Engineer: What surface does the nanobody cover on our target, a DUF2853 family protein from Phyllobacteriaceae?

Analyst: The site is mostly helical, with a few loop residues, and mixes nonpolar and charged side chains. All structures and binding effects here are computed, and none is measured.

Engineer: The target sequence is: MDDHLADIRRYDPTADAEAVERIVKYLGVALRNPRSVHIDPQESRQIARVRDKWCSGRLGCSDGEKCHLATEMAALAMDGDGEKRRVTFYYLVAKQLGRLEAL

The starting nanobody is: QVQLQESGGGLVQAGGSLRLSCAASGRTQILFAMGWFRQAPGKEREFVTAIEVLSGDTNYADSVKGRFTISRDNAKNTAYLQMNSLKPEDTAVYYCAGSIRFGYIEPEQYNYWGQGTQVTVSS

Numbering runs sequentially along each chain, without an antibody scheme. What happens if we change the binder's serine 55 to threonine in CDR2 and arginine 101 to leucine in CDR3?

Analyst: That mutant is predicted to bind worse. It removes a positive charge and adds a branched side chain, but neither it nor the start has a reliable pose, so contacts cannot explain the result.

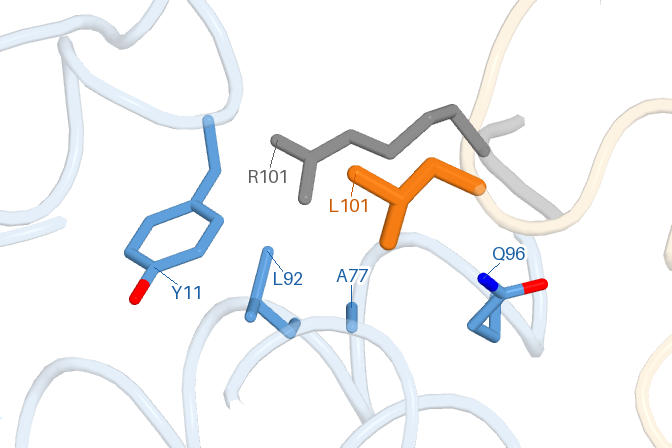
Arginine 101 to leucine near target Tyr11, Ala77, Leu92 and Gln96, with the old binder laid onto the new pose, the old side chain gray, the new one orange and target residues blue. Only one of the repeated predictions is pictured each time, with dashes for its possible hydrogen bonds; only those that persist from model to model count as bonds in the text.

Engineer: What about glutamate 52 to leucine in CDR2, with phenylalanine 102 to serine in CDR3?

Analyst: The pair is predicted to destabilize the complex. An acid and an aromatic ring go together, and the placement is still too uncertain to blame either.

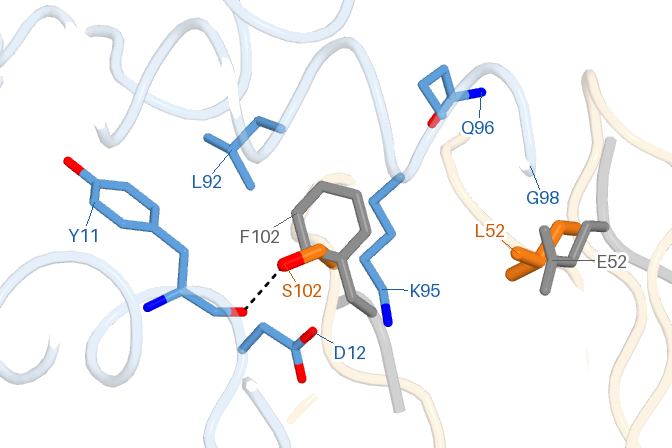
Phenylalanine 102 to serine and glutamate 52 to leucine near target Tyr11, Asp12, Lys95 and Gln96.

Engineer: And leucine 31 to aspartate in CDR1, with phenylalanine 102 to lysine?

Analyst: This too is predicted to bind worse. Two nonpolar side chains become charged, with no dependable pose to interpret. The start remains the best design so far.

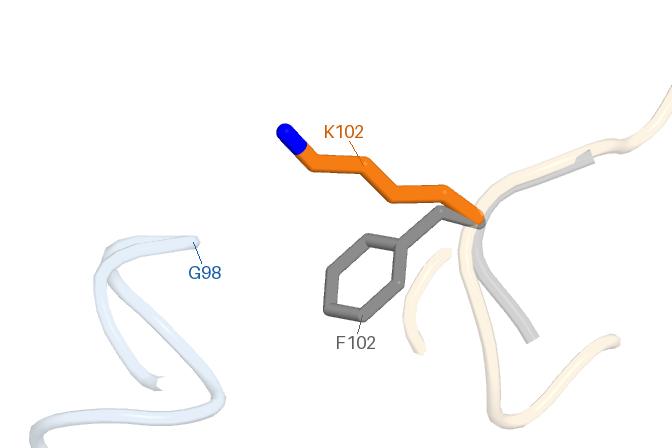
Phenylalanine 102 to lysine near target Gly98, with the old binder laid onto the new pose.

Engineer: Suppose we change glycine 103 to threonine and isoleucine 105 to arginine, both in CDR3.

Analyst: That is predicted to bind far better, and both swaps carry forward. A credible pose appears, yet Thr103 only grazes the target's Asp12, Pro13 and Thr14, and Arg105 makes no lasting contact. Replacing flexible glycine may help shape the loop, and arginine suits an exposed position, but their effects cannot be separated.

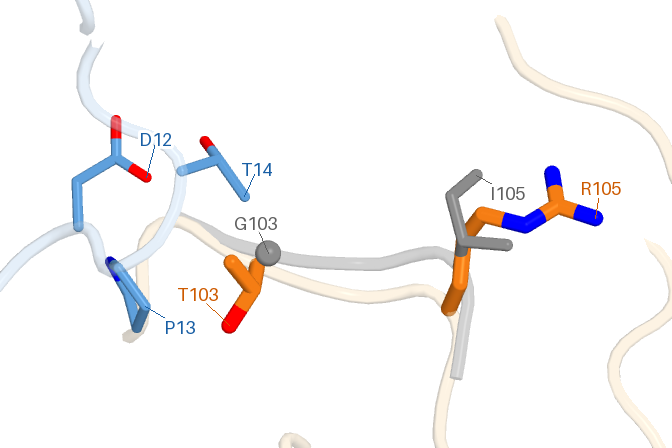
Glycine 103 to threonine and isoleucine 105 to arginine, with target Asp12, Pro13 and Thr14.

Engineer: From there, how do leucine 54 to phenylalanine and aspartate 57 to asparagine fare in CDR2?

Analyst: They are predicted to destabilize the complex greatly, and the pose becomes uncertain. Leu54 rests against the target's Lys66, Leu69, Ala70, Met73 and Gln96, whereas Asp57 just brushes Gly98. A rigid ring may fit leucine's place poorly, though either swap could contribute.

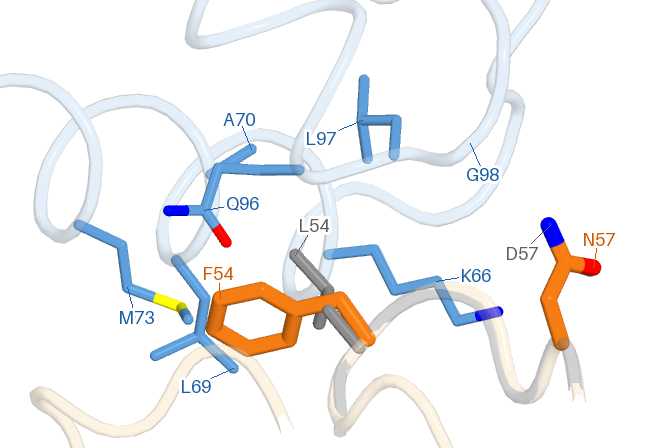
Leucine 54 to phenylalanine and aspartate 57 to asparagine, laid onto the earlier pose near target Leu69, Met73, Gln96 and Gly98.

Engineer: What of leucine 54 to arginine with serine 55 to glycine?

Analyst: The mutant is predicted to bind far worse, again without a trustworthy pose. Arginine would bring a charge to a largely nonpolar patch beside the target's Lys66. Ser55 only skims target Gln96, Leu97 and Gly98, but glycine there might loosen the loop.

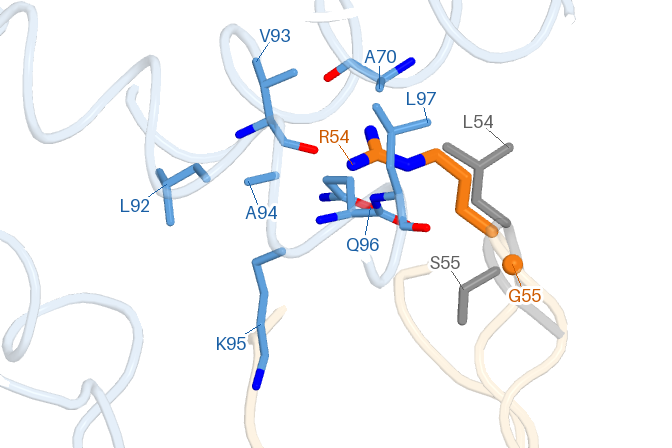
Leucine 54 to arginine and serine 55 to glycine, laid onto the earlier pose near target Ala70, Lys95, Gln96 and Leu97.

Engineer: How about glutamine 29 to leucine in CDR1 and isoleucine 100 to valine in CDR3?

Analyst: These are predicted to stabilize the complex, giving a new best design so far. Gln29 hardly reaches the target's Met73, while Leu29 lies against Glu72, Met73 and Leu76. Position 100 has no steady contact either way. Covering nonpolar helix surface is a plausible reason, though valine may contribute indirectly.

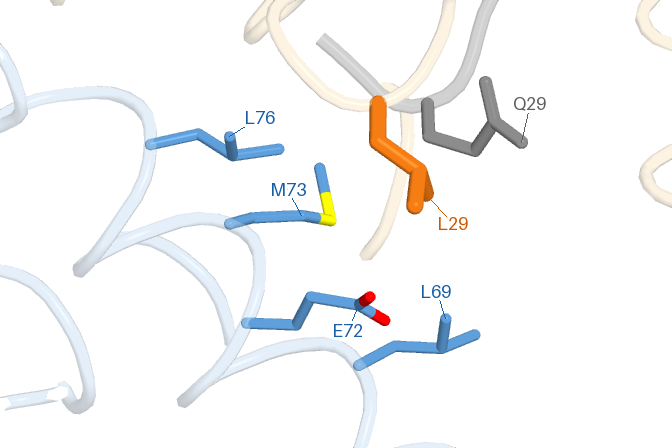
Glutamine 29 to leucine near target Leu69, Glu72, Met73 and Leu76.

Engineer: And arginine 27 to tyrosine in CDR1, with leucine 54 to isoleucine?

Analyst: That combination is predicted to bind worse. Arg27 lightly touches target Leu76 and Asp79, and Tyr27 keeps only the touch on Leu76. Ile54 retains leucine's partners except Ala70. Either the charge lost near an acid or the altered branching could matter.

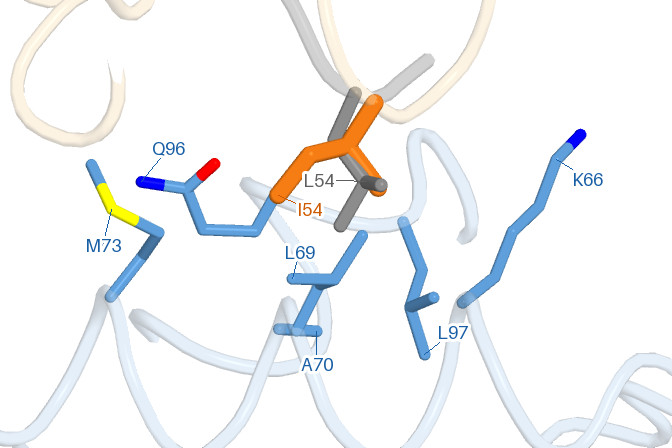
Leucine 54 to isoleucine near target Lys66, Leu69, Ala70, Met73 and Gln96.

Engineer: What does alanine 33 to valine do alone in CDR1?

Analyst: It is predicted to bind better and carries forward. Neither residue holds a target contact, but others rearrange. The binder's Phe32 leaves Lys95 and settles on Met73 and Ala77, and its Arg101 gains a hydrogen bond to the backbone of Arg10. Meanwhile, Leu54 stops packing against target Met73, and Phe102 against Tyr11. The larger valine probably repositions the loops from within.

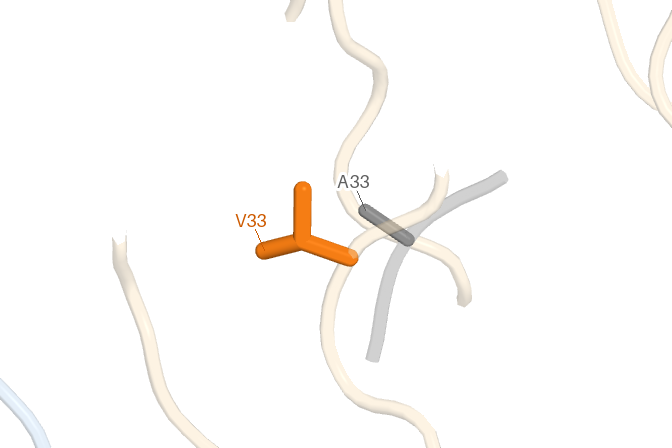
Alanine 33 to valine, with no target residue close enough to draw.

Engineer: On that design, what about serine 55 to threonine with phenylalanine 102 to tyrosine?

Analyst: The mutant is predicted to destabilize the complex. Ser55 forms a backbone-to-backbone hydrogen bond with target Gln96, which Thr55 loses. Tyr102 keeps phenylalanine's backbone bond with Tyr11 and its packing on Asp12 and Lys95, and adds a hydrogen bond to Gln96. Leu54 also regains Met73. The lost backbone bond may outweigh these additions.

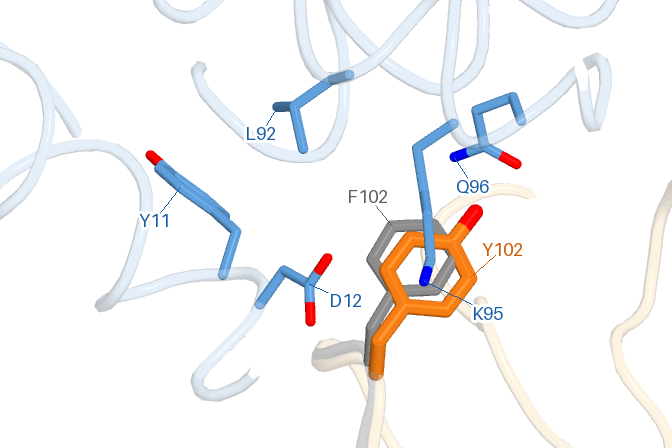
Phenylalanine 102 to tyrosine near target Tyr11, Asp12, Lys95 and Gln96.

Engineer: What if leucine 29 goes to alanine and leucine 54 to glutamate?

Analyst: Predicted binding is far worse, and no convincing pose remains. Alanine is probably too short to replace Leu29 across target Glu72, Met73 and Leu76. Glutamate would put a charge where Leu54 meets Leu69, Ala70 and Gln96.

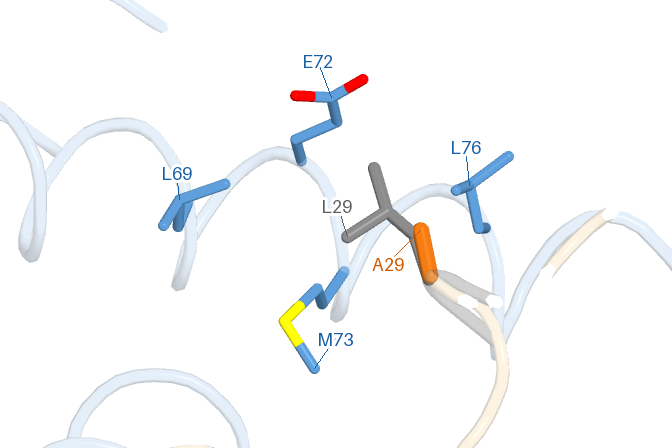
Leucine 29 to alanine, laid onto the earlier pose near target Glu72, Met73 and Leu76.

Engineer: And valine 53 to tyrosine in CDR2, with arginine 101 to tryptophan?

Analyst: They are predicted to destabilize the complex severely. Tyr53 turns valine's slight touch on target Met73 into packing. Trp101 still leans on Tyr11 but loses arginine's hydrogen bond to the Arg10 backbone. That loss, or crowding by the big rings, could be responsible.

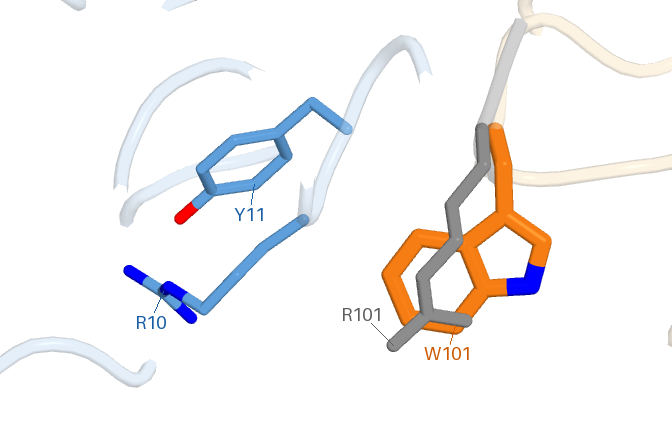
Arginine 101 to tryptophan near target Arg10 and Tyr11.

Engineer: How does phenylalanine 32 to alanine in CDR1 fare with serine 55 to threonine?

Analyst: It is predicted to bind far worse. Phe32 spans target Met73, Ala77 and Gln96, while alanine scarcely reaches Met73 and Gln96. Thr55 again lacks the backbone bond, and Leu29 loses Glu72 and Met73. Leu54 picks up Met73 and Phe102 picks up Gln96, apparently without compensating. The earlier Thr55 mutant on this design suffers less, which suggests the ring matters, though it also carries another swap.

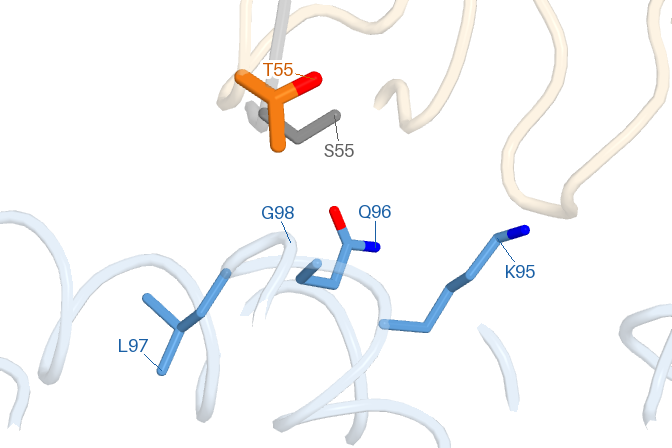
Serine 55 to threonine near target Lys95, Gln96, Leu97 and Gly98.

Engineer: What about glutamate 52 to arginine, with proline 107 to glycine in CDR3?

Analyst: The prediction is for worse binding. Glu52 just reaches target Lys95, whereas Arg52 presses against it, bringing like charges together. Position 107 makes no stable contact, though glycine could slacken the loop. Phe32 loses Met73, while Leu54 gains it and Phe102 gains Gln96. Repulsion is a plausible cause, but it is not isolated.

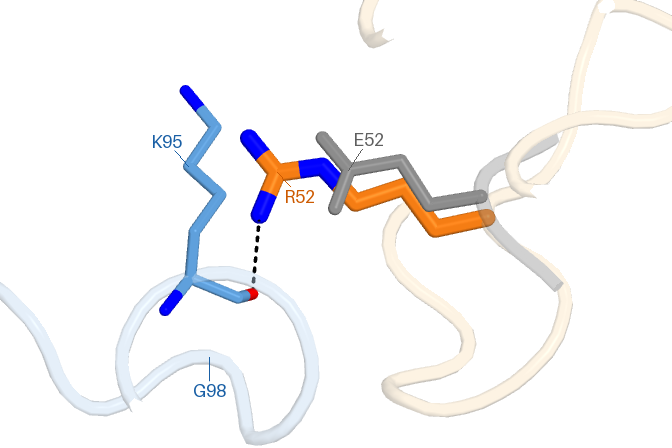
Glutamate 52 to arginine near target Lys95 and Gly98.

Engineer: And phenylalanine 32 to alanine with leucine 54 to phenylalanine?

Analyst: This is predicted to destabilize the complex greatly, and the pose shifts. Ala32 again makes only glancing contact, and Phe54 trades target Leu69 and Ala70 for Met73, keeping Gln96. Leu29 abandons its former partners for Leu69, the binder's Ile30 packs against Leu76, and its Arg27 forms a salt bridge with Glu72. The new contacts seem a poor substitute for the original fit.

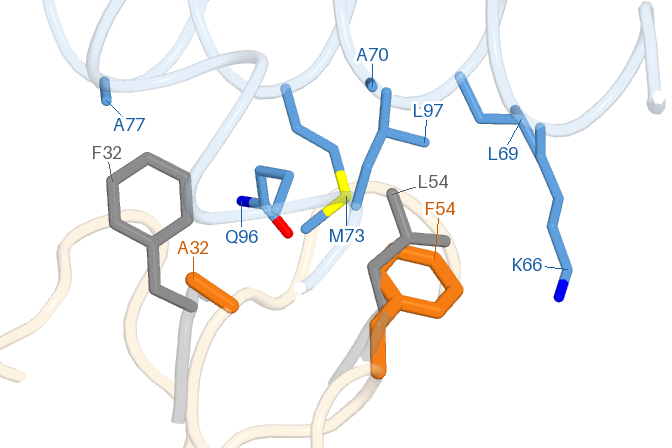
Leucine 54 to phenylalanine and phenylalanine 32 to alanine near target Leu69, Ala70, Met73, Ala77 and Gln96.

Engineer: What does isoleucine 30 to valine do in CDR1?

Analyst: Predicted binding is essentially unchanged, so isoleucine stays. Both residues only brush target Leu76, and the extra carbon appears to matter little.

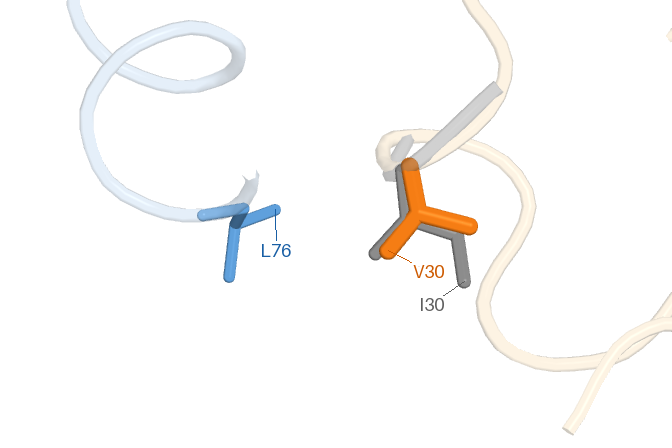
Isoleucine 30 to valine near target Leu76.

Engineer: How about leucine 29 to isoleucine with leucine 54 to aspartate?

Analyst: That mutant is predicted to bind far worse and has no reliable pose. Isoleucine stays nonpolar but may sit differently against target Glu72, Met73 and Leu76. Aspartate, short and charged, seems ill suited to Leu69 and Ala70, though the cost cannot be divided between the swaps.

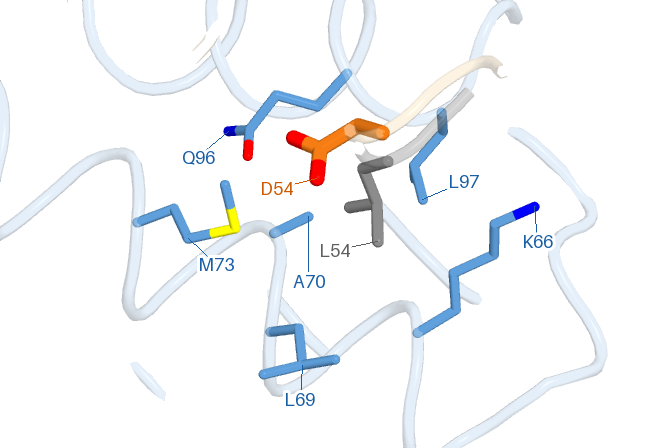
Leucine 54 to aspartate, laid onto the earlier pose near target Leu69, Ala70, Met73 and Gln96.

Engineer: Which design comes out best overall?

Analyst: The one carrying Leu29, Val33, Val100, Thr103 and Arg105. It is predicted to bind far better than the start, with a confidently modelled interface.

Its sequence is: QVQLQESGGGLVQAGGSLRLSCAASGRTLILFVMGWFRQAPGKEREFVTAIEVLSGDTNYADSVKGRFTISRDNAKNTAYLQMNSLKPEDTAVYYCAGSVRFTYREPEQYNYWGQGTQVTVSS

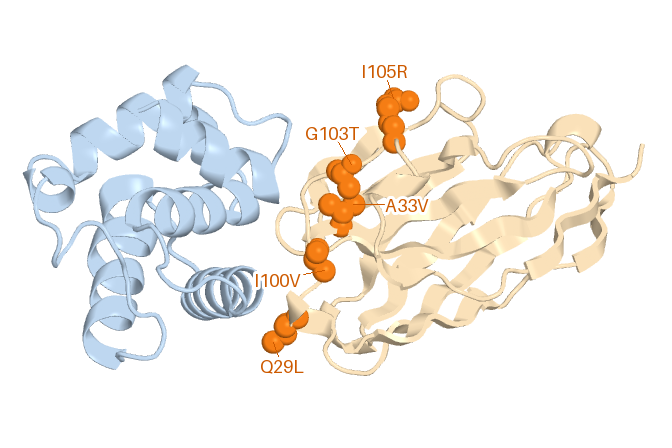
The whole final complex, with the target pale blue, the binder pale orange and side chains that differ from the start as orange spheres.

Engineer: So what does this target want from a binder?

Analyst: The predictions favor well-fitted nonpolar side chains along the target helix from Leu69 to Ala77: leucine at binder positions 29 and 54, and phenylalanine at 32. Around them, Ser55 bonds to the backbone of target Gln96, and Tyr104 hydrogen-bonds to Lys95. Arg101 bonds to the Arg10 backbone and rests on Tyr11, while Phe102 pairs backbones with Tyr11 and covers Asp12 and Lys95. Residues with little direct contact also count, namely Val33 and the pair Thr103 and Arg105.

The predictions argue against charge or a changed shape at binder position 54, shrinking 29 or 32, a positive charge at 52, and swaps that lose the hydrogen bonds at 55 and 101. Those cautions come from paired swaps, so each is an inference.